# Swaps in a minibinder against a Thermoanaerobacterales VapC family toxin

The target is a type II toxin-antitoxin system VapC family toxin from Thermoanaerobacterales.

Target sequence: MLYKNYLLDTTAIIEVLRGNKSIKKLIERWLDEGNNIYYSTLSVYEVYSGMREGEEKGVKAFFEGFSCYNLTPPIAEQAGKWTIYYRKKGITISGFDALIGATAYLNKCMLVTANVKLFPMLEETQIYKH

Starting binder: NITQKLVFEYVDLLAGYDDDDDDDDDDDEDLEGMSEEELLDLYQELLAAFKAVDSSNREEFNRLERRARNAARVLRRKRRARRR

Computed backbone of the complex, before any changes:
């Protein structure tokens, strides 16, 4: 059986760091099955900029222990093209959501998010709603 | 993936979340006398040692994994007892 690659969006990472039971059970199952868990460089910025006092040790442990997909020029290009495409349709996608969606798309990851509607550029089969 | 599971458990322990764990393994009786803070520090030390061990050294690999899991289990049990 081939292992799946999961990319956690920023809110999923924050829920992990704060002990949410639902996301905890999902990640435990995925790790038990041998799947891979990734985060984006963009989520590193968002988590550090929004973390509470006393959370830094857990934040550091998480990012040191799991694997990162970096922002690259192809990811930025894809995100920019989607931003223009959806703007013409009257849909505004935040820059971070476009970049995280492009990260999942180009690295063939399943994006893990509670807010599927933030990622209209991804096929339903590329998103895991938690 | 064993390393990532231990890292994930460390992150969970740092969050202070109590969980209903399955059956435990009480091989390490010295853990019962340790405080919650000491157990958390021990877990971090065991995780660091686990990352440094060559996985081909199966005896040490398994020993470190077992001891880390036991430290986490004892810590969670002490947290549950404190809340009563």
């Amino acid at each position: 059986m081939l292992y799946k690659n999961y990319l956690l969006d920023t809110t999923a990472i924050i829920e992990v760091l704060r002990g949410n039971k639902s996301i905890k059970k999902l990640i435990e199952r995925w790790l038990d099955e041998g799947n891979n868990i990734y985060y984006s460089t963009l989520s590193v910025y968002e988590v550090y900029s929004g973390m509470r006092e006393g959370e830094e040790k857990g934040v550091k442990a998480f990012f040191e222990g799991f694997s990162c997909y970096n922002l690259t020029p192809p990811i930025a290009e894809q995100a920019g093209k989607w931003t223009i495409y959806y703007r013409k349709k009257g849909i505004t996608i935040s820059g971070f959501d476009a970049l995280i969606g492009a990260t999942a798309y180009l690295n063939k990851c399943m994006l893990v998010t509670a807010n599927v509607k933030l990622f209209p550029m991804l096929e339903e089969t590329q998103i895991y709603k938690h | 993936n064993i390393t990532q599971k231990l890292v994930f458990e460390y992150v969970d322990l740092l969050a202070g979340y109590d969980d209903d764990d399955d059956d435990d393994d009480d091989d390490d009786e010295d853990l019962e006398g340790m405080s919650e803070e000491e157990l958390l520090d021990l877990y971090q030390e065991l995780l660091a040692a686990f990352k440094a061990v060559d996985s081909s050294n199966r005896e040490e690999f398994n020993r470190l994994e077992r001891r880390a899991r036991n430290a986490a289990r004892v810590l969670r049990r002490k947290r549950r007892a404190r809340r009563r």

Every structure and effect here comes from a computer prediction of the interface, and none is measured.

## Q4V+L14W

Both swaps are in the binder's first helix, where Q4 rests against the target's L31 and F66, and L14 lies over its K57 and G58. The Q4V+L14W mutant should bind the target less avidly than the incumbent, which for now is the starting design.

The mutant cannot be placed reliably on the target, so its contacts are unknown. Valine is a weaker helix former than glutamine, and tryptophan is much bulkier than leucine. Either could be responsible, and neither is kept.

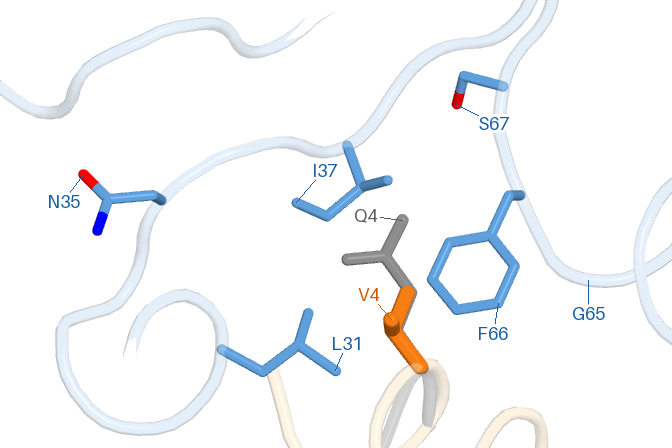
Q4V, laid onto the earlier design's pose near target L31, G65 and F66, with the old side chain gray, the new one orange and target residues blue. These views use one predicted model apiece and draw its polar contacts as dashes; the description keeps to bonds found in a majority of the models.

## Y43M

Y43 sits in the binder's third helix and has no lasting contact with the target. If Y43M is made, the binder is predicted to bind worse.

The pose is again uncertain, and contacts offer no explanation. The tyrosine may help hold the binder's own helices together, though that is only an inference. Y43 stays.

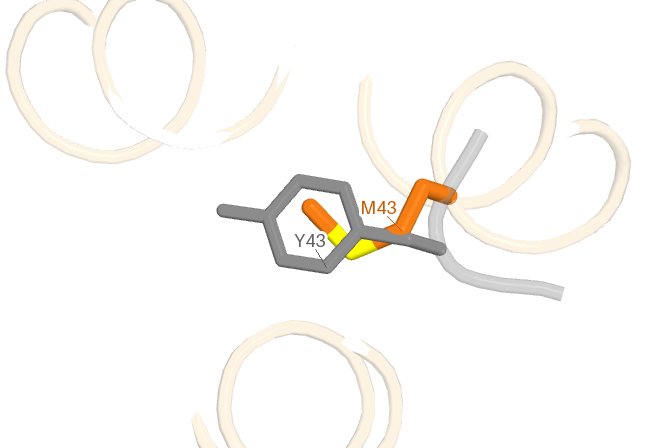
Y43M, with no target residue close enough to be drawn.

## Q4A

This swap trims the binder's Q4, which touches target L31 and F66, to a methyl group. With Q4A on the binder, predicted affinity roughly matches the incumbent's.

The full glutamine side chain may therefore be dispensable, although the mutant's placement is too doubtful to say what alanine touches. The starting design remains the incumbent.

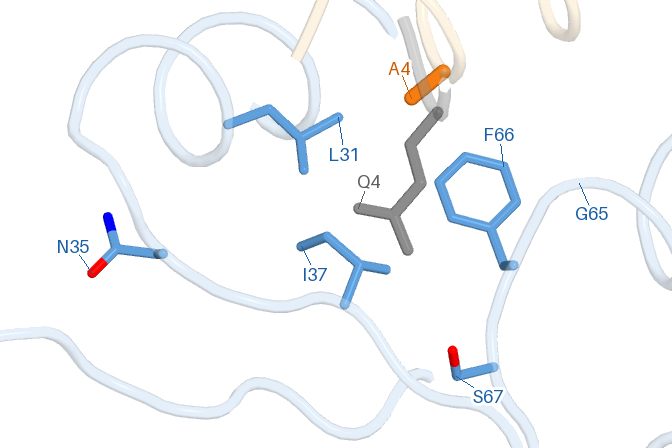
Q4A beside target L31, G65 and F66.

## N1S+F8L

The binder's terminal N1 only brushes target L31, G34 and N35. Its F8, in the first helix, presses against target V16, K24, I27 and E28. If N1S+F8L is engineered into this binder, the target is expected to find it a far tighter partner.

S1 just grazes target L31, while L8 settles against target I27 and F66. The binder's E9 gains a salt bridge to target K24, and its V11 trades target A61 for V16. A plausible reading is that leucine fits this hydrophobic patch better than a rigid ring and lets the helix reseat, but no mutant separates it from N1S. Both swaps carry forward.

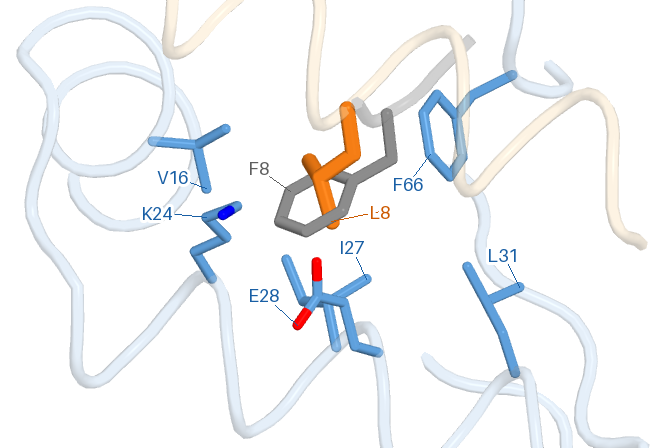
F8L among target V16, K24, I27, E28, L31 and F66.

## A15V

The binder's A15, further along the first helix, touches target R18. When A15V is modeled, the stability of the complex is essentially unaffected.

Valine touches the same arginine, while the binder's K5 loses target L31, its V11 loses V16, and its E9 moves away from E28. The extra methyl groups find no new partner, which may be why they add nothing. A15 stays.

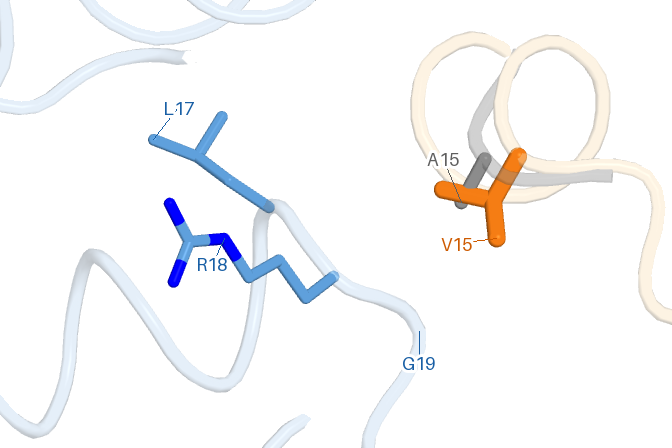
A15V next to target L17, R18 and G19.

## E9L

The binder's E9, in the first helix, forms a salt bridge with target K24 but also sits near the negatively charged target E28. Here E9L raises predicted binding.

Leucine makes no persistent target contact itself. The binder's K5 shifts from target L31 to E28, its Y17 hydrogen bonds to the backbone of target R18, and its D20 pairs with target K21. Contacts from binder L8 to target I27 and binder V11 to target V16 disappear.

Relieving the repulsion from E28 may be worth more than the lost salt bridge, especially since the binder's D12 already pairs with K24. Leucine also favors a helix. E9L joins the incumbent.

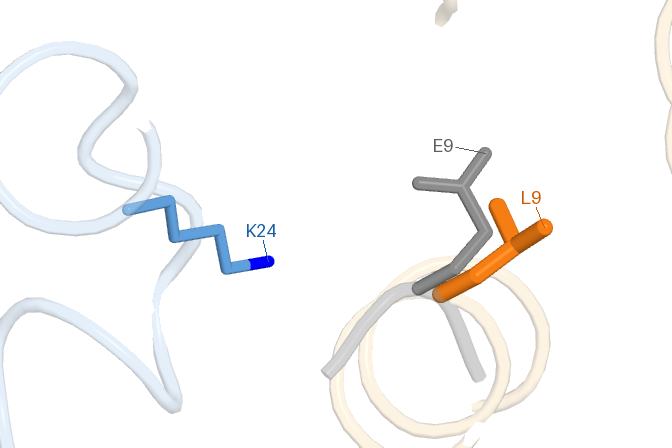
E9L near target K24.

## K5Y+Q44F

In the binder's first helix, K5 lies against target E28 and forms a salt bridge with target D32. Q44, in the third helix, makes only glancing contact with target K57. The K5Y+Q44F mutant should bind much less avidly than the incumbent.

Y5 looks well connected, touching target E28 and L31 and hydrogen bonding to D32 and the backbones of E28 and D32. F44 finds no regular partner. Binder Y17 gains target K21 and binder K51 pairs with target E64, but binder V7, L8 and V11 lose target G65, F62 and G58, respectively.

Neutral hydrogen bonds may be a poor substitute for a positive charge beside this acidic patch, though Q44F could share the blame. Both swaps are dropped.

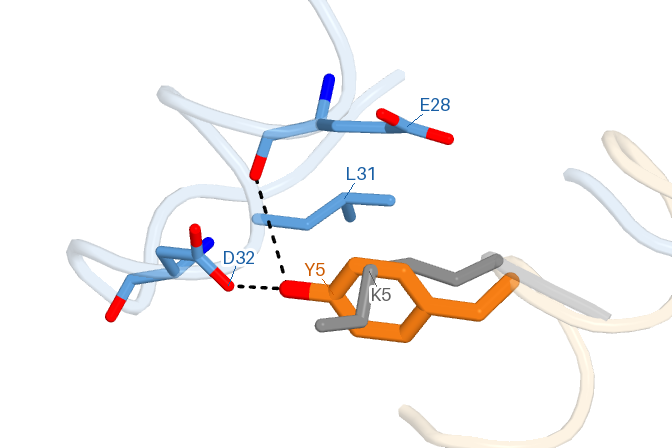
K5Y against target E28, L31 and D32.

## T3F+R84Q

Neither the binder's T3, early in the first helix, nor its terminal R84 holds a contact with the target. If T3F+R84Q is made, the binder is predicted to bind better.

F3 skims target G65, and Q84 makes no stable contact. The binder's V7 gains target F66, while its D20 loses the salt bridge to target K21. The phenylalanine may help seat this end of the helix, but such small changes explain little, and the credit cannot be divided. Both swaps enter the incumbent.

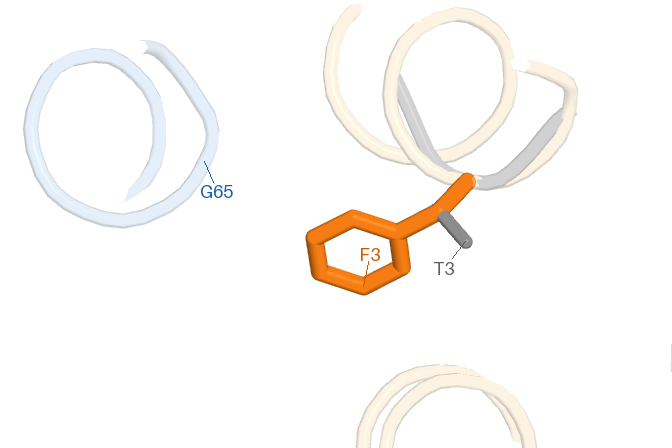
T3F near target G65.

## Y43M on the updated incumbent

The binder's Y43 still has no regular target partner in this background. With Y43M on the binder, predicted affinity falls sharply relative to the incumbent.

Methionine does not engage the target either, so the interface contacts do not account for the drop. Losing in both backgrounds strengthens the inference that the tyrosine supports the binder's fold. It is retained.

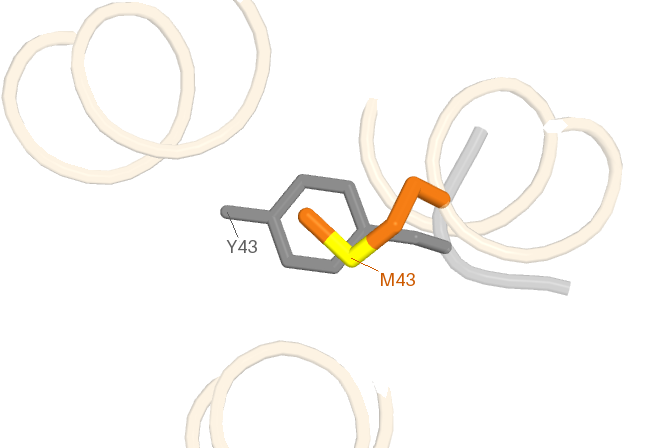
Y43M in the updated incumbent, with no target residue near enough to show.

## Q44G

The neighboring Q44, also in the binder's third helix, now has no consistent contact with the target. If Q44G is engineered into this binder, the target should find it an essentially unchanged partner.

Glycine makes no contact either. It usually weakens a helix, so the tolerance suggests that little depends on this side chain, in contrast to Y43. The incumbent stands.

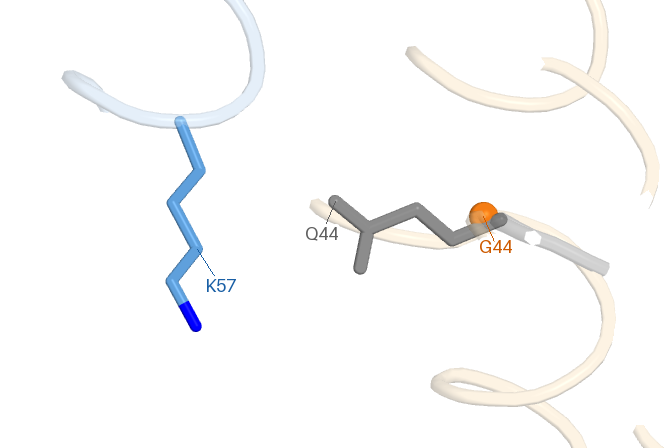
Q44G, with target K57 nearby.

## D12T+L14Y

In the binder's first helix, D12 rests against target K24 and forms a salt bridge with it, while L14 touches target K57. When D12T+L14Y is modeled, the complex is strongly destabilized.

T12 still touches K24 but cannot pair with its charge. Y14 spreads over target E55, K57 and G58 and hydrogen bonds to the backbone of G54, and binder V11 regains target V16. The lost salt bridge, an awkwardly large ring, or both could outweigh these additions. Neither swap is kept.

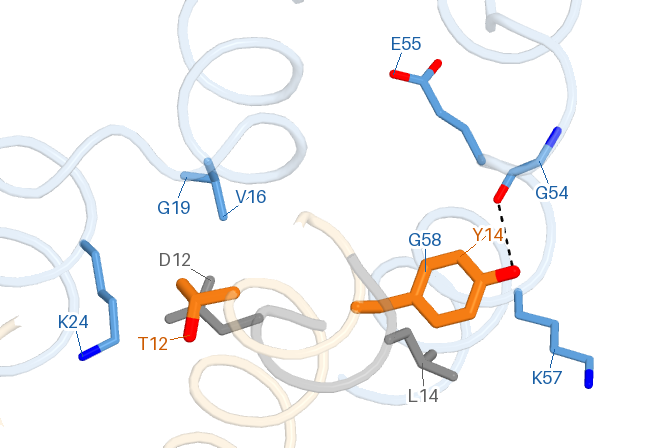
D12T+L14Y, with target V16, G19, K24, G54, E55, K57 and G58.

## V11L

The binder's V11 sits midway along the first helix, against the hydrophobic target residues L17 and F62. Here V11L lowers predicted binding.

Leucine keeps both partners and adds target G58, but binder V7 loses target G65, L8 loses F62, and Y17 stops resting against R18. The longer side chain probably props the helix away from the surface, costing its neighbors their fit. V11 stays.

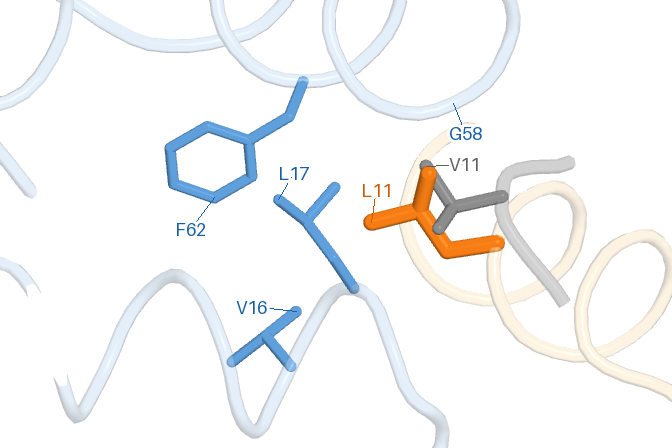
V11L among target V16, L17, G58 and F62.

## L14F

This time the binder's L14, which leans on target K57, is swapped alone. The L14F mutant should bind far less avidly than the incumbent.

Phenylalanine touches target K57 and G58, so the loss is not for want of contact. The ring may be too broad and rigid to lie comfortably against the target's helix. That would also fit the tryptophan and tyrosine mutants, although both carried another swap. Leucine is retained.

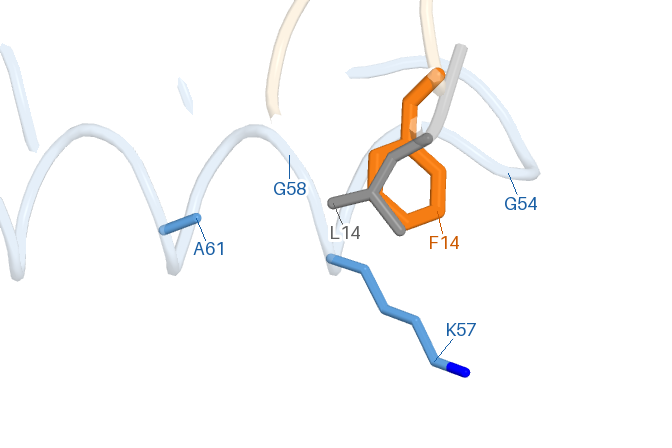
L14F beside target G54, K57, G58 and A61.

## L9D+D12S

In the binder's first helix, L9 has no lasting target contact, and D12 supplies the salt bridge to target K24. If L9D+D12S is made, the binder is expected to bind worse.

D9 takes over the salt bridge but also lies near target E28, while S12 merely touches K24. Binder V11 and A15 gain target V16 and R18, respectively. Binder L8 and V11 both lose target F62, and Y17 no longer rests against R18. Position 12 seems the better place for the acid, perhaps because it reaches K24 without approaching E28. Both swaps are discarded.

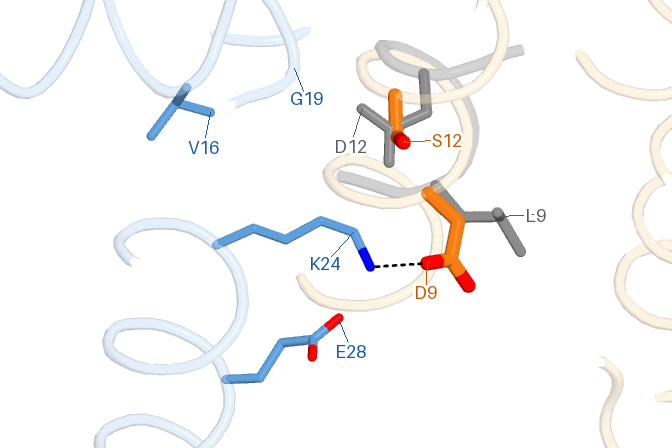
L9D+D12S near target V16, G19, K24 and E28.

## K5N+D18E

The binder's K5 touches target E28 and pairs with target D32, while its loop residue D18 only grazes target K21. With K5N+D18E on the binder, predicted affinity decreases relative to the incumbent.

N5 touches target L31 and hydrogen bonds to D32, and E18 grazes K21 much as aspartate does. As with K5Y, a salt bridge gives way to neutral hydrogen bonding. That is the likelier cause, though neither mutant isolates position 5. The incumbent is unchanged.

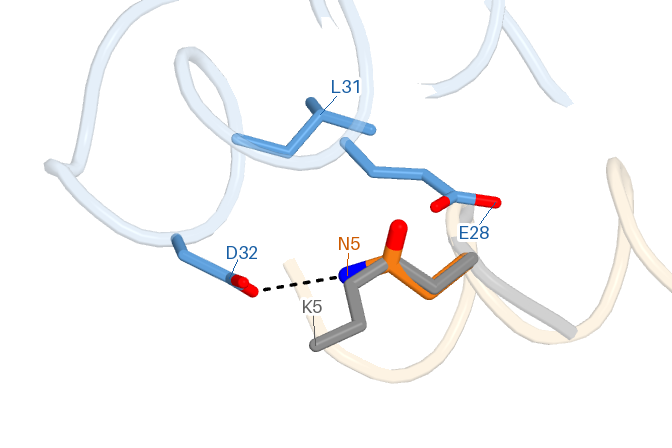
K5N facing target E28, L31 and D32.

## L9D+D28Q

Neither the binder's L9, in the first helix, nor its D28, in the acidic loop, keeps in contact with the target. If L9D+D28Q is engineered into this binder, the target is predicted to find it a much looser partner.

D9 again bridges to target K24 while sitting near target E28, and Q28 finds no partner. Binder V11 and A15 again pick up target V16 and R18. Since the binder's D12 is intact this time, suspicion falls on the acid at position 9, through repulsion or aspartate's poor helix propensity. D28Q could contribute too, and neither swap is kept.

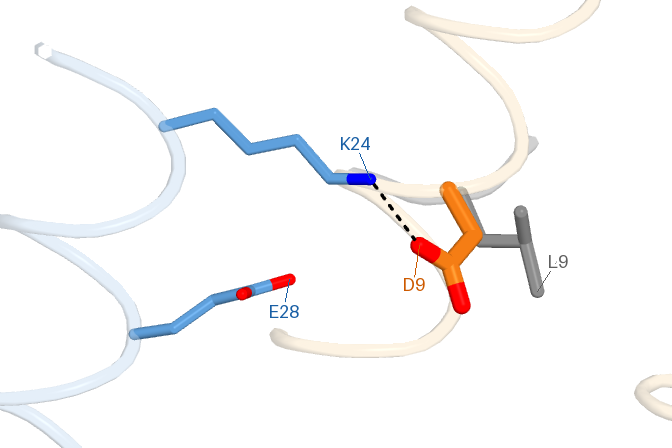
L9D near target K24 and E28.

## I2V+E32V

The binder's I2, in the first helix, and E32, in the second, both lack sustained target contacts. Here I2V+E32V keeps predicted binding about steady.

Neither valine engages the target, which is consistent with both positions lying outside the interface. The incumbent stays.

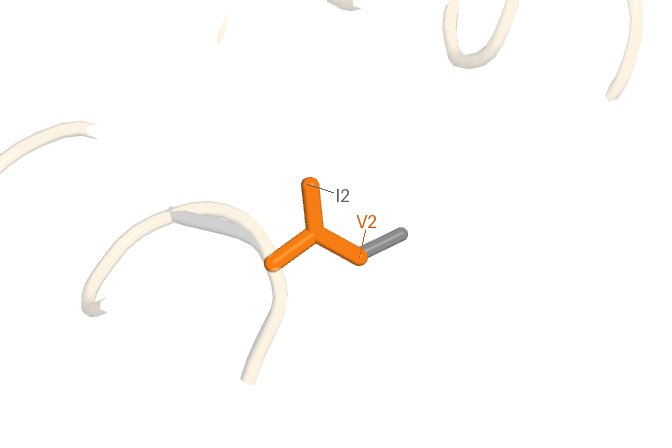
I2V, with no target residue close enough to appear.

## The best design

The best design carries N1S+T3F+F8L+E9L+R84Q. It is predicted to bind far better than the starting binder, and its interface is modeled with confidence.

Final binder: SIFQKLVLLYVDLLAGYDDDDDDDDDDDEDLEGMSEEELLDLYQELLAAFKAVDSSNREEFNRLERRARNAARVLRRKRRARRQ

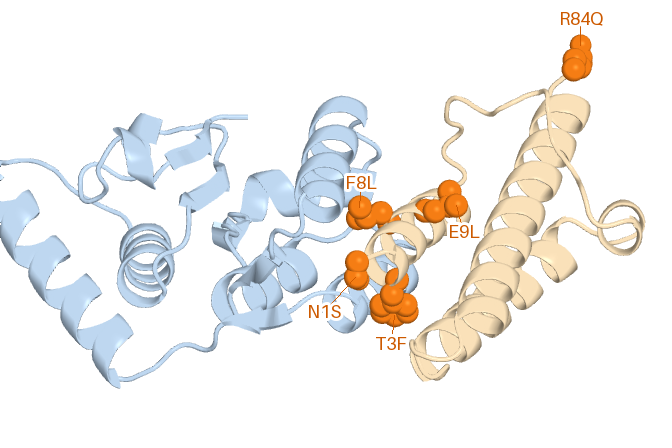
The whole final complex, with the target pale blue, the binder pale orange and side chains that differ from the start as orange spheres.

## What this target wants from a binder

The predictions favor a first helix that presents modestly sized hydrophobic side chains. Binder V7 lies against target G65 and F66, L8 against F62 and F66, V11 against L17 and F62, and L14 against K57. Larger is not better here: leucine at 11 and phenylalanine at 14 each weaken predicted binding despite touching more of the target.

Around that core, binder Q4 meets target L31 and F66, Y10 meets A61, and the loop residue Y17 rests on R18 and G19 while hydrogen bonding to the R18 backbone. Position 4 seems to tolerate alanine, and the tyrosines at 10 and 17 are untested.

For charge, the predictions favor lysine at binder position 5 facing target D32, and aspartate at 12 facing target K24, although swaps at those positions always come paired with others. Position 9 does best with uncharged leucine, probably because an acid there also approaches target E28.

The predictions argue against aromatic rings at 14, extra length at 11, acids at 9, and replacing the binder's Y43 with methionine, even though that tyrosine makes no lasting contact with the target.